Engineer: The binder covers a helix and neighbouring loops of a Streptomyces acyl carrier protein, where acidic residues border a hydrophobic patch.

The target is: MPVPTTGHTTESLTTWLAERIALYLKRQPAEIDPDVPLAEYGLDSVAALSLCGDIEDDYDLVMEPTVAWDYPTVHALAGHLVEELAADTAQGGGA

The starting minibinder is: SPEARERRRFAFFLIAFADIIKLFFGDELDEEFDRFEARYKAGNIEEQRETLLEFAEFLIRQVEENRHRFSEEEFAQAMRLLNTARRFIQ

Backbone model:
Amino acid sequence: MPVPTTGHTTESLTTWLAERIALYLKRQPAEIDPDVPLAEYGLDSVAALSLCGDIEDDYDLVMEPTVAWDYPTVHALAGHLVEELAADTAQGGGA
Amino acid sequence: SPEARERRRFAFFLIAFADIIKLFFGDELDEEFDRFEARYKAGNIEEQRETLLEFAEFLIRQVEENRHRFSEEEFAQAMRLLNTARRFIQ
Repeated sequence: MPVPTTGHTTESLTTWLAERIALYLKRQPAEIDPDVPLAEYGLDSVAALSLCGDIEDDYDLVMEPTVAWDYPTVHALAGHLVEELAADTAQGGGA
Repeated sequence: SPEARERRRFAFFLIAFADIIKLFFGDELDEEFDRFEARYKAGNIEEQRETLLEFAEFLIRQVEENRHRFSEEEFAQAMRLLNTARRFIQ
């Protein structure tokens, strides 16, 4: 299902992240359990850098690649992204 | 702490450079990585940052000088990874 056009939810970002991470790991998105640490799937630093680039490209959000260590599951990282995007939109949407 | 955060950041990029080398150059740059790693381990925090930045610049040159070996997609990926790493190390 496409991402909703009106905003970002933890669920929509979970889906997007699972799809991107599965691509980097050469797996199917369904193989990525959003509550399993990504290191258990072999996520490496190349994938983390690629992900940060994709986040910047798709969401215009700069995010350090070490966030994969601080938010080590798809679910945790999606929640963090939602928070960062909400904060960024509020600042950029000023009067 | 700020110092602990910097040590974590630098460790990530040292690992990232090893992974990038393996992906794009296989074993070709193992001696160069070993020399940079030795300099990195011998340095203080500021010297480690400088070493990582020098290594990023070195790898960018290697990718550019070897452009003919990469597809358009591979070249773009390598340059994107390295430029991203350089930006974050600074």

How do they meet?

Analyst: Binder helices 1 and 4 face target L49, P65 and W69 and the surrounding acids. All structures and binding outcomes here come from computation, not experiment. Each mutant is ranked against the template, the best design so far.

Engineer: What does L to M at position 81 of the binder do?

Analyst: It is predicted to be damaging. Both side chains reach from helix 4 to target V46 and L49, so the contacts alone don't explain it. Branched leucine may fit better than flexible methionine.

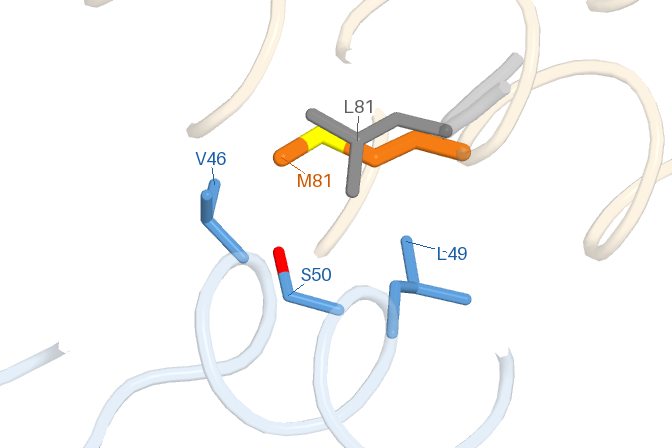
L to M at position 81, with the old side chain gray, the new one orange, and target V46, L49 and S50 blue. Dashes in these pictures mark polar contacts in a single prediction; the text follows the consensus of the predictions, so the two can differ.

Engineer: And R to Q at position 80?

Analyst: That is also predicted to be damaging. Arginine lies against target G53 and forms salt bridges with D54 and D57. Shorter, neutral glutamine only grazes them, probably giving up useful charge pairing.

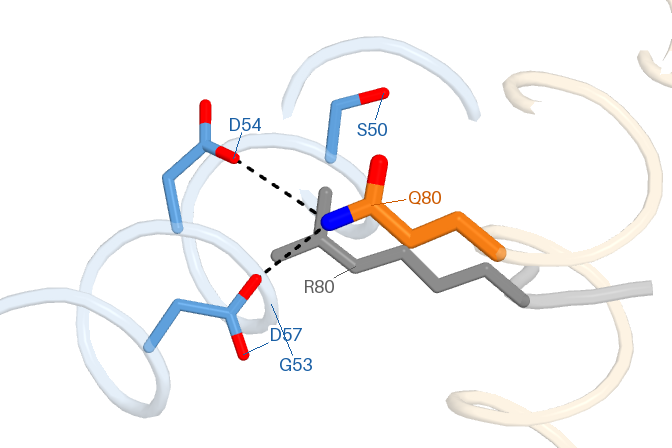
R to Q at position 80, beside target G53, D54 and D57.

Engineer: How about R to Q at position 9, F to Q at 12 and F to R at 88?

Analyst: The prediction is severely damaging. In the template, binder R9 pairs with target E64, F12 nestles among S45, A48, L49, P65, T66 and W69, and F88 covers the target loop from V62 to P65. The mutant cannot be placed reliably, perhaps because polar groups replace both rings.

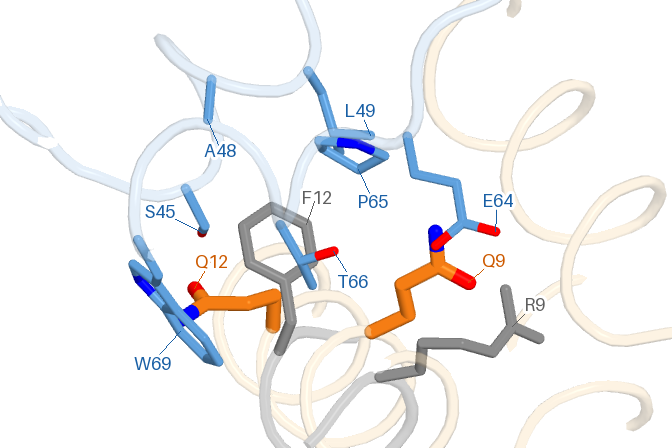
F to Q at position 12 and R to Q at 9, overlaid on the template's pose near target L49, E64 and W69.

Engineer: Take R to I at position 8, F to W at 12 and R to H at 80.

Analyst: Together they are predicted to be very damaging. Tryptophan keeps the contacts of binder F12, but I8 loses target W69 and D70, and H80 gives up the bridges to D54 and D57. Lost charge pairing is a plausible cause, though the larger ring may contribute.

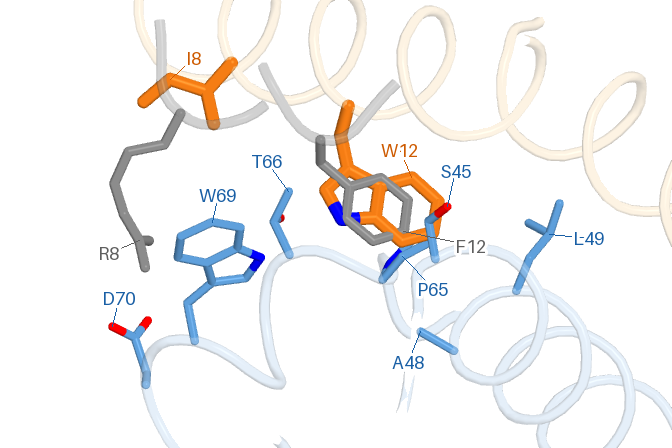
F to W at position 12 and R to I at 8, with target L49, W69 and D70.

Engineer: What about F to W at position 13, A to M at 85 and R to I at 87?

Analyst: This mutant is predicted to be damaging. Binder W13 still rests on target P65, and M85 makes fuller contact with L49, but I87 loses the salt bridge to E56. Their separate effects are unresolved.

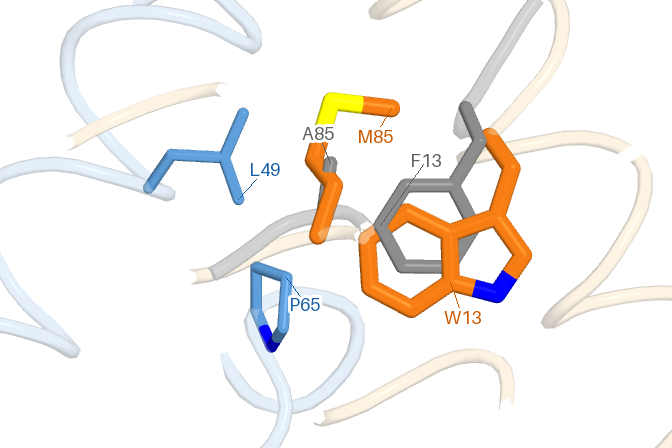
F to W at position 13 and A to M at 85, near target L49 and P65.

Engineer: Suppose F to Q at position 12, I to Y at 15 and F to K at 88.

Analyst: A heavily damaging result is predicted, with no dependable binding arrangement. Binder I15 normally touches target W69, while both phenylalanines meet P65. Glutamine and lysine probably cover that nonpolar surface poorly.

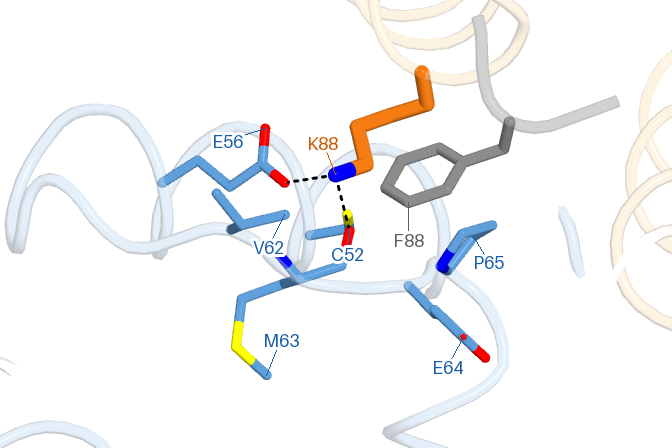
F to K at position 88, by target V62, M63, E64 and P65.

Engineer: And I to V at position 15 alone?

Analyst: It is predicted to be tolerated, ranking about level. The shorter valine loses target W69 and just brushes S45, suggesting that this helix 1 contact contributes little.

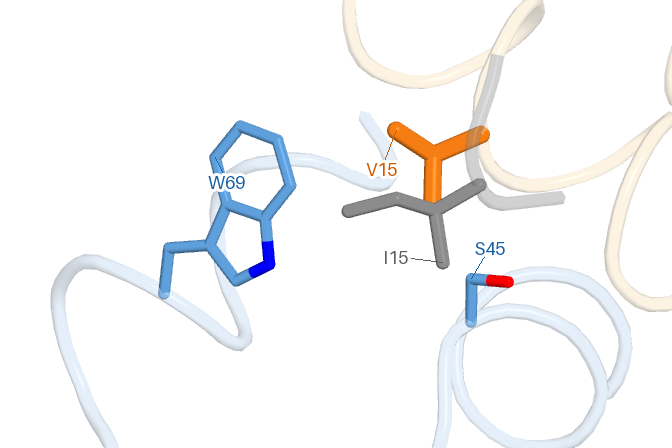
I to V at position 15, with target S45 and W69.

Engineer: What about I to F at position 15?

Analyst: Again the prediction is neutral. Phenylalanine leans on target W69 as isoleucine does, so the position seems to accept several hydrophobic sizes. The template keeps isoleucine.

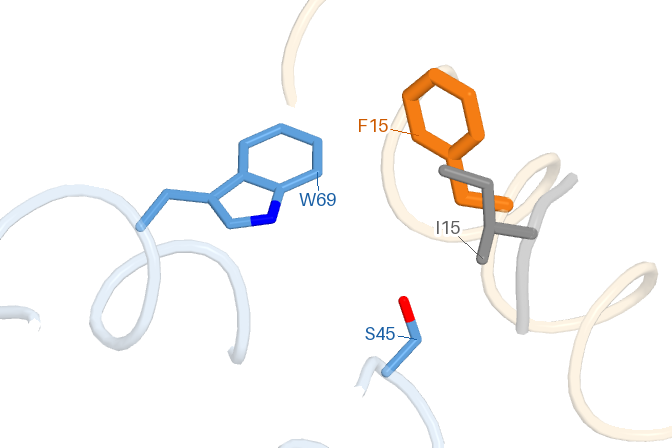
I to F at position 15, with target S45 and W69.

Engineer: Consider F to D at position 13, D to N at 19 and L to G at 23.

Analyst: They are predicted to be tolerated, without gain, although the binder sits differently. Position 13 trades target P65 for a glancing touch on L49, and 23 loses its faint contact with V46. Binder D19 hydrogen-bonds to target S45 near the like-charged D44, whereas N19 bonds to the A68 backbone. Relief of repulsion might offset the losses, but the shift makes that uncertain.

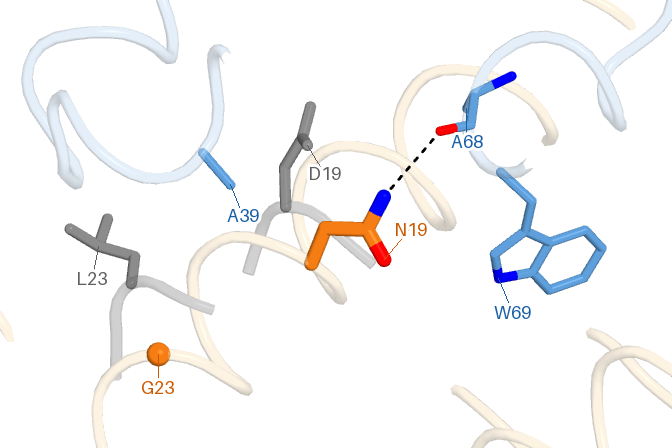
D to N at position 19 and L to G at 23, with the old binder overlaid on the new pose near target A39, A68 and W69.

Engineer: How does R to L at position 8 fare?

Analyst: The mutation is predicted to be tolerated, leaving the template as it is. Leucine keeps target W69 but loses the bridge to D70. Binder R5 takes over that bridge, while R9 gains target T66 and A85 gains L49, which may compensate.

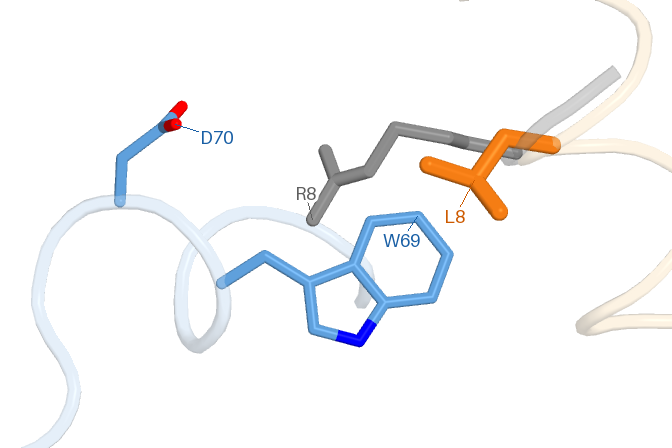
R to L at position 8, beside target W69 and D70.

Engineer: And F to K at position 12?

Analyst: This alone is predicted to be severely damaging. The ring between target L49, P65 and W69 gives way to a charged chain, and no trustworthy placement emerges. Burying lysine there is probably too costly.

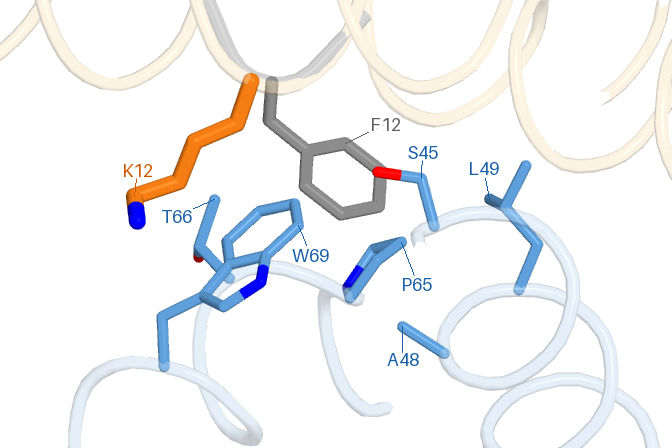
F to K at position 12, among target A48, L49, P65 and W69.

Engineer: What of R to K at position 5, F to L at 13 and R to M at 87?

Analyst: The combination is predicted to be advantageous and becomes the template. Binder K5 meets target E64, where R5 has no stable partner. L13 lets go of target P65, and M87 lies against E56 without the salt bridge. Binder R9 also gains target P65, and F88 gains L49. Better seating may explain it, but no single mutation earns the credit.

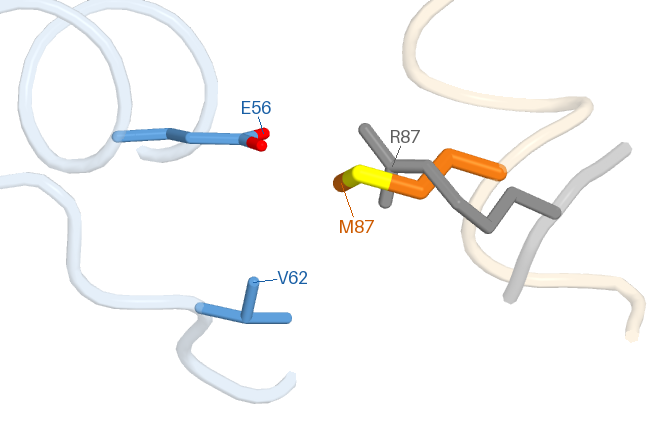
R to M at position 87, near target E56 and V62.

Engineer: From there, what does T to L at position 84 do?

Analyst: It is predicted to be advantageous, and it carries forward. Threonine contacts target L49, while leucine spans both L49 and G53. Glycine has no side chain, so it likely leaves a hollow that the longer hydrophobic residue fills.

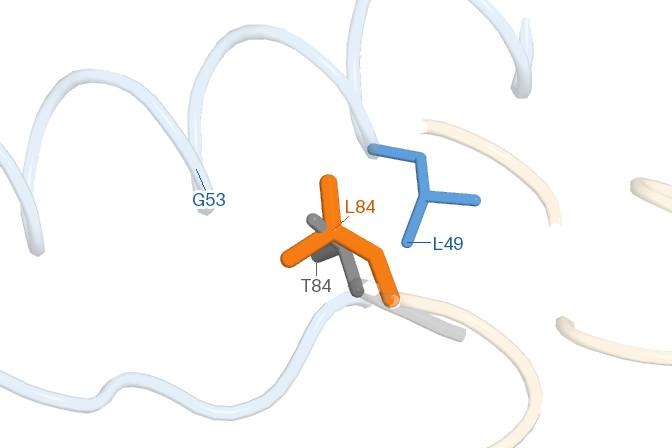
T to L at position 84, against target L49 and G53.

Engineer: Then Q to L at position 77, R to K at 80 and L to T at 84?

Analyst: These are predicted to be strongly damaging. Position 77 merely moves a marginal contact from target V46 to S50. Binder K80 keeps the bridge to D57 but loses D54 and G53, including a backbone hydrogen bond. T84 also leaves G53, reversing the previous gain.

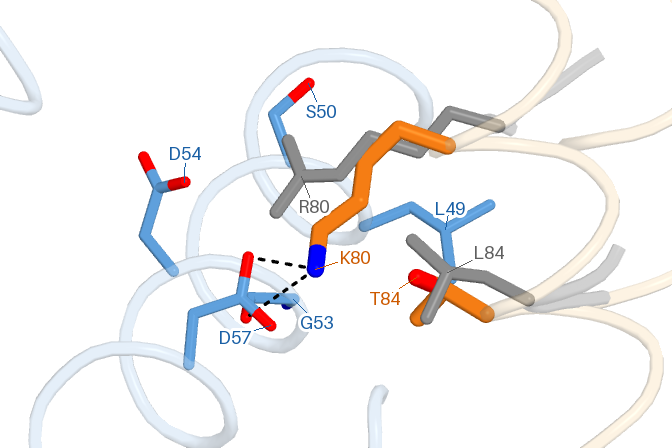
R to K at position 80 and L to T at 84, with target L49, G53, D54 and D57.

Engineer: How about F to W at position 12, R to H at 80 and M to Y at 87?

Analyst: The predicted effect is very damaging. Binder Y87 gains a hydrogen bond to target E56, but W12 loses A48 and H80 holds no lasting contact. Both mutants combining W12 with H80 fare badly, so those effects remain entangled.

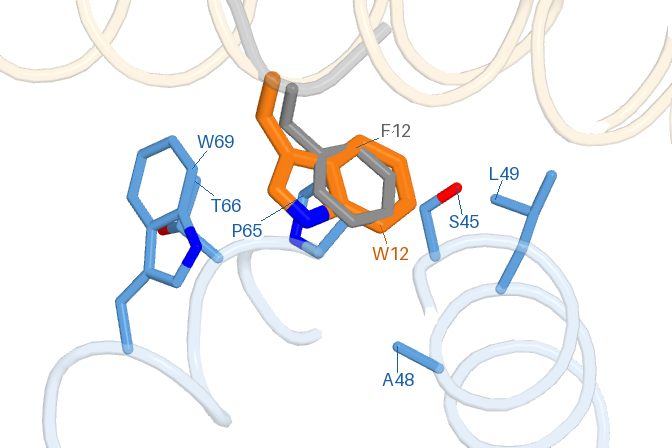
F to W at position 12, among target A48, L49, P65 and W69.

Engineer: And L to A at position 84?

Analyst: Alanine is predicted to be damaging. It reaches neither target L49 nor G53, supporting the idea that leucine's length matters here.

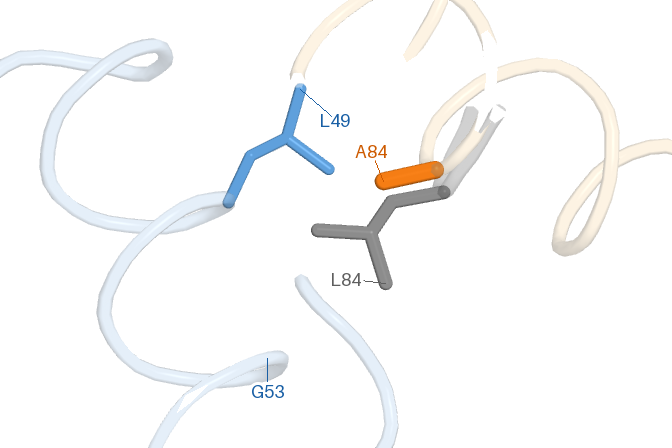
L to A at position 84, opposite target L49 and G53.

Engineer: What about A to Y at position 85?

Analyst: That is predicted to be highly damaging. Alanine only skims target L49, and tyrosine makes no consistent contact, which hardly explains so large a drop. The ring might disturb the binder's own helix packing.

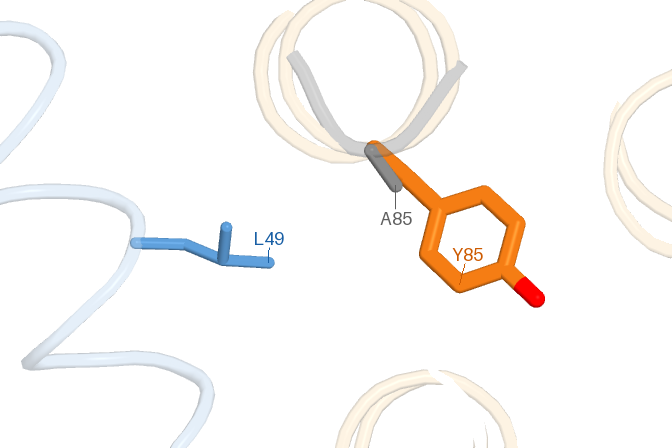
A to Y at position 85, near target L49.

Engineer: Take L to Y at position 13, M to R at 87 and F to L at 88.

Analyst: They are predicted to be tolerated, so the template stands. Binder Y13 hydrogen-bonds to target E64 and rests on P65, and R87 bridges to E56. However, L88 only grazes the area where F88 presses on L49, C52 and P65, and binder L84 loses G53. With other contacts shifting too, gains and losses may cancel.

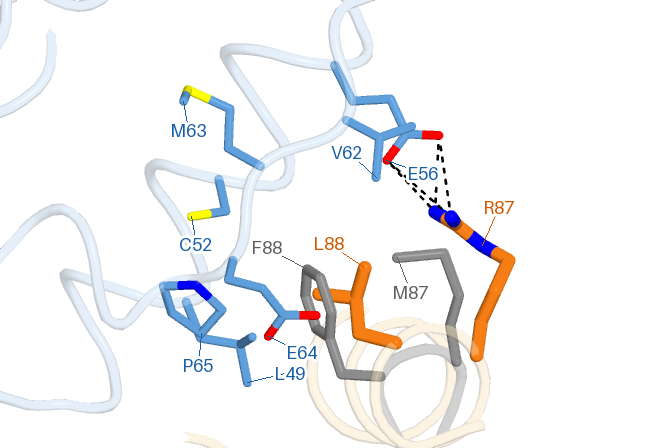
F to L at position 88 and M to R at 87, with target L49, C52, E56 and P65.

Engineer: And R to E at position 8, F to S at 12 and L to K at 81?

Analyst: The mutant is predicted to be severely damaging, and its placement is uncertain. An acid replaces the partner of target D70, serine removes the ring beside W69, and lysine replaces the leucine on V46 and L49. Each could plausibly hurt.

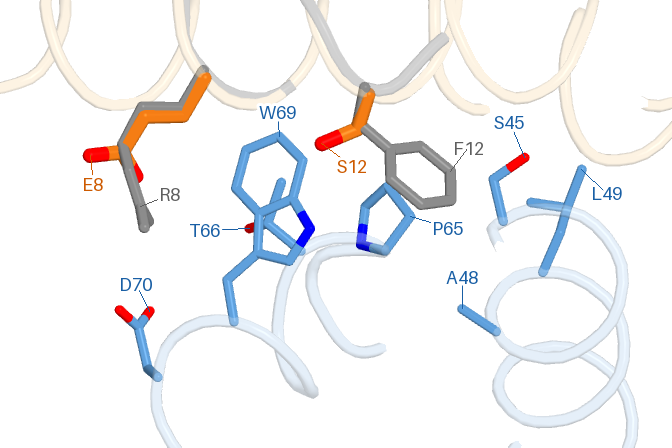
F to S at position 12 and R to E at 8, overlaid on the template's pose near target L49, W69 and D70.

Engineer: Which design ranks highest overall?

Analyst: The template carrying R to K at position 5, F to L at 13, T to L at 84 and R to M at 87. It is predicted to be far better than the start, with a confidently modelled interface.

Its sequence is: SPEAKERRRFAFLLIAFADIIKLFFGDELDEEFDRFEARYKAGNIEEQRETLLEFAEFLIRQVEENRHRFSEEEFAQAMRLLNLARMFIQ

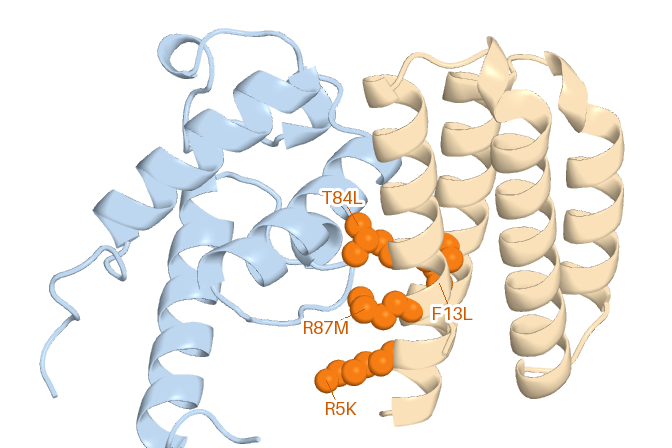
The final complex, with the target pale blue, the binder pale orange and side chains differing from the start as orange spheres.

Engineer: So what does this target want from a binder?

Analyst: The predictions favor a hydrophobic centre, with binder F12 between target L49, P65 and W69, leucines at 81 and 84 along the target helix, and a nonpolar residue such as phenylalanine at 88. At the edge, they favor binder R80 pairing with target D54 and D57. Binder positions 8, 13, 15 and 87 appear more forgiving. The predictions argue against lysine at 12, and probably other polar residues there, as well as glutamine at 80, short side chains at 84 and bulky tyrosine at 85.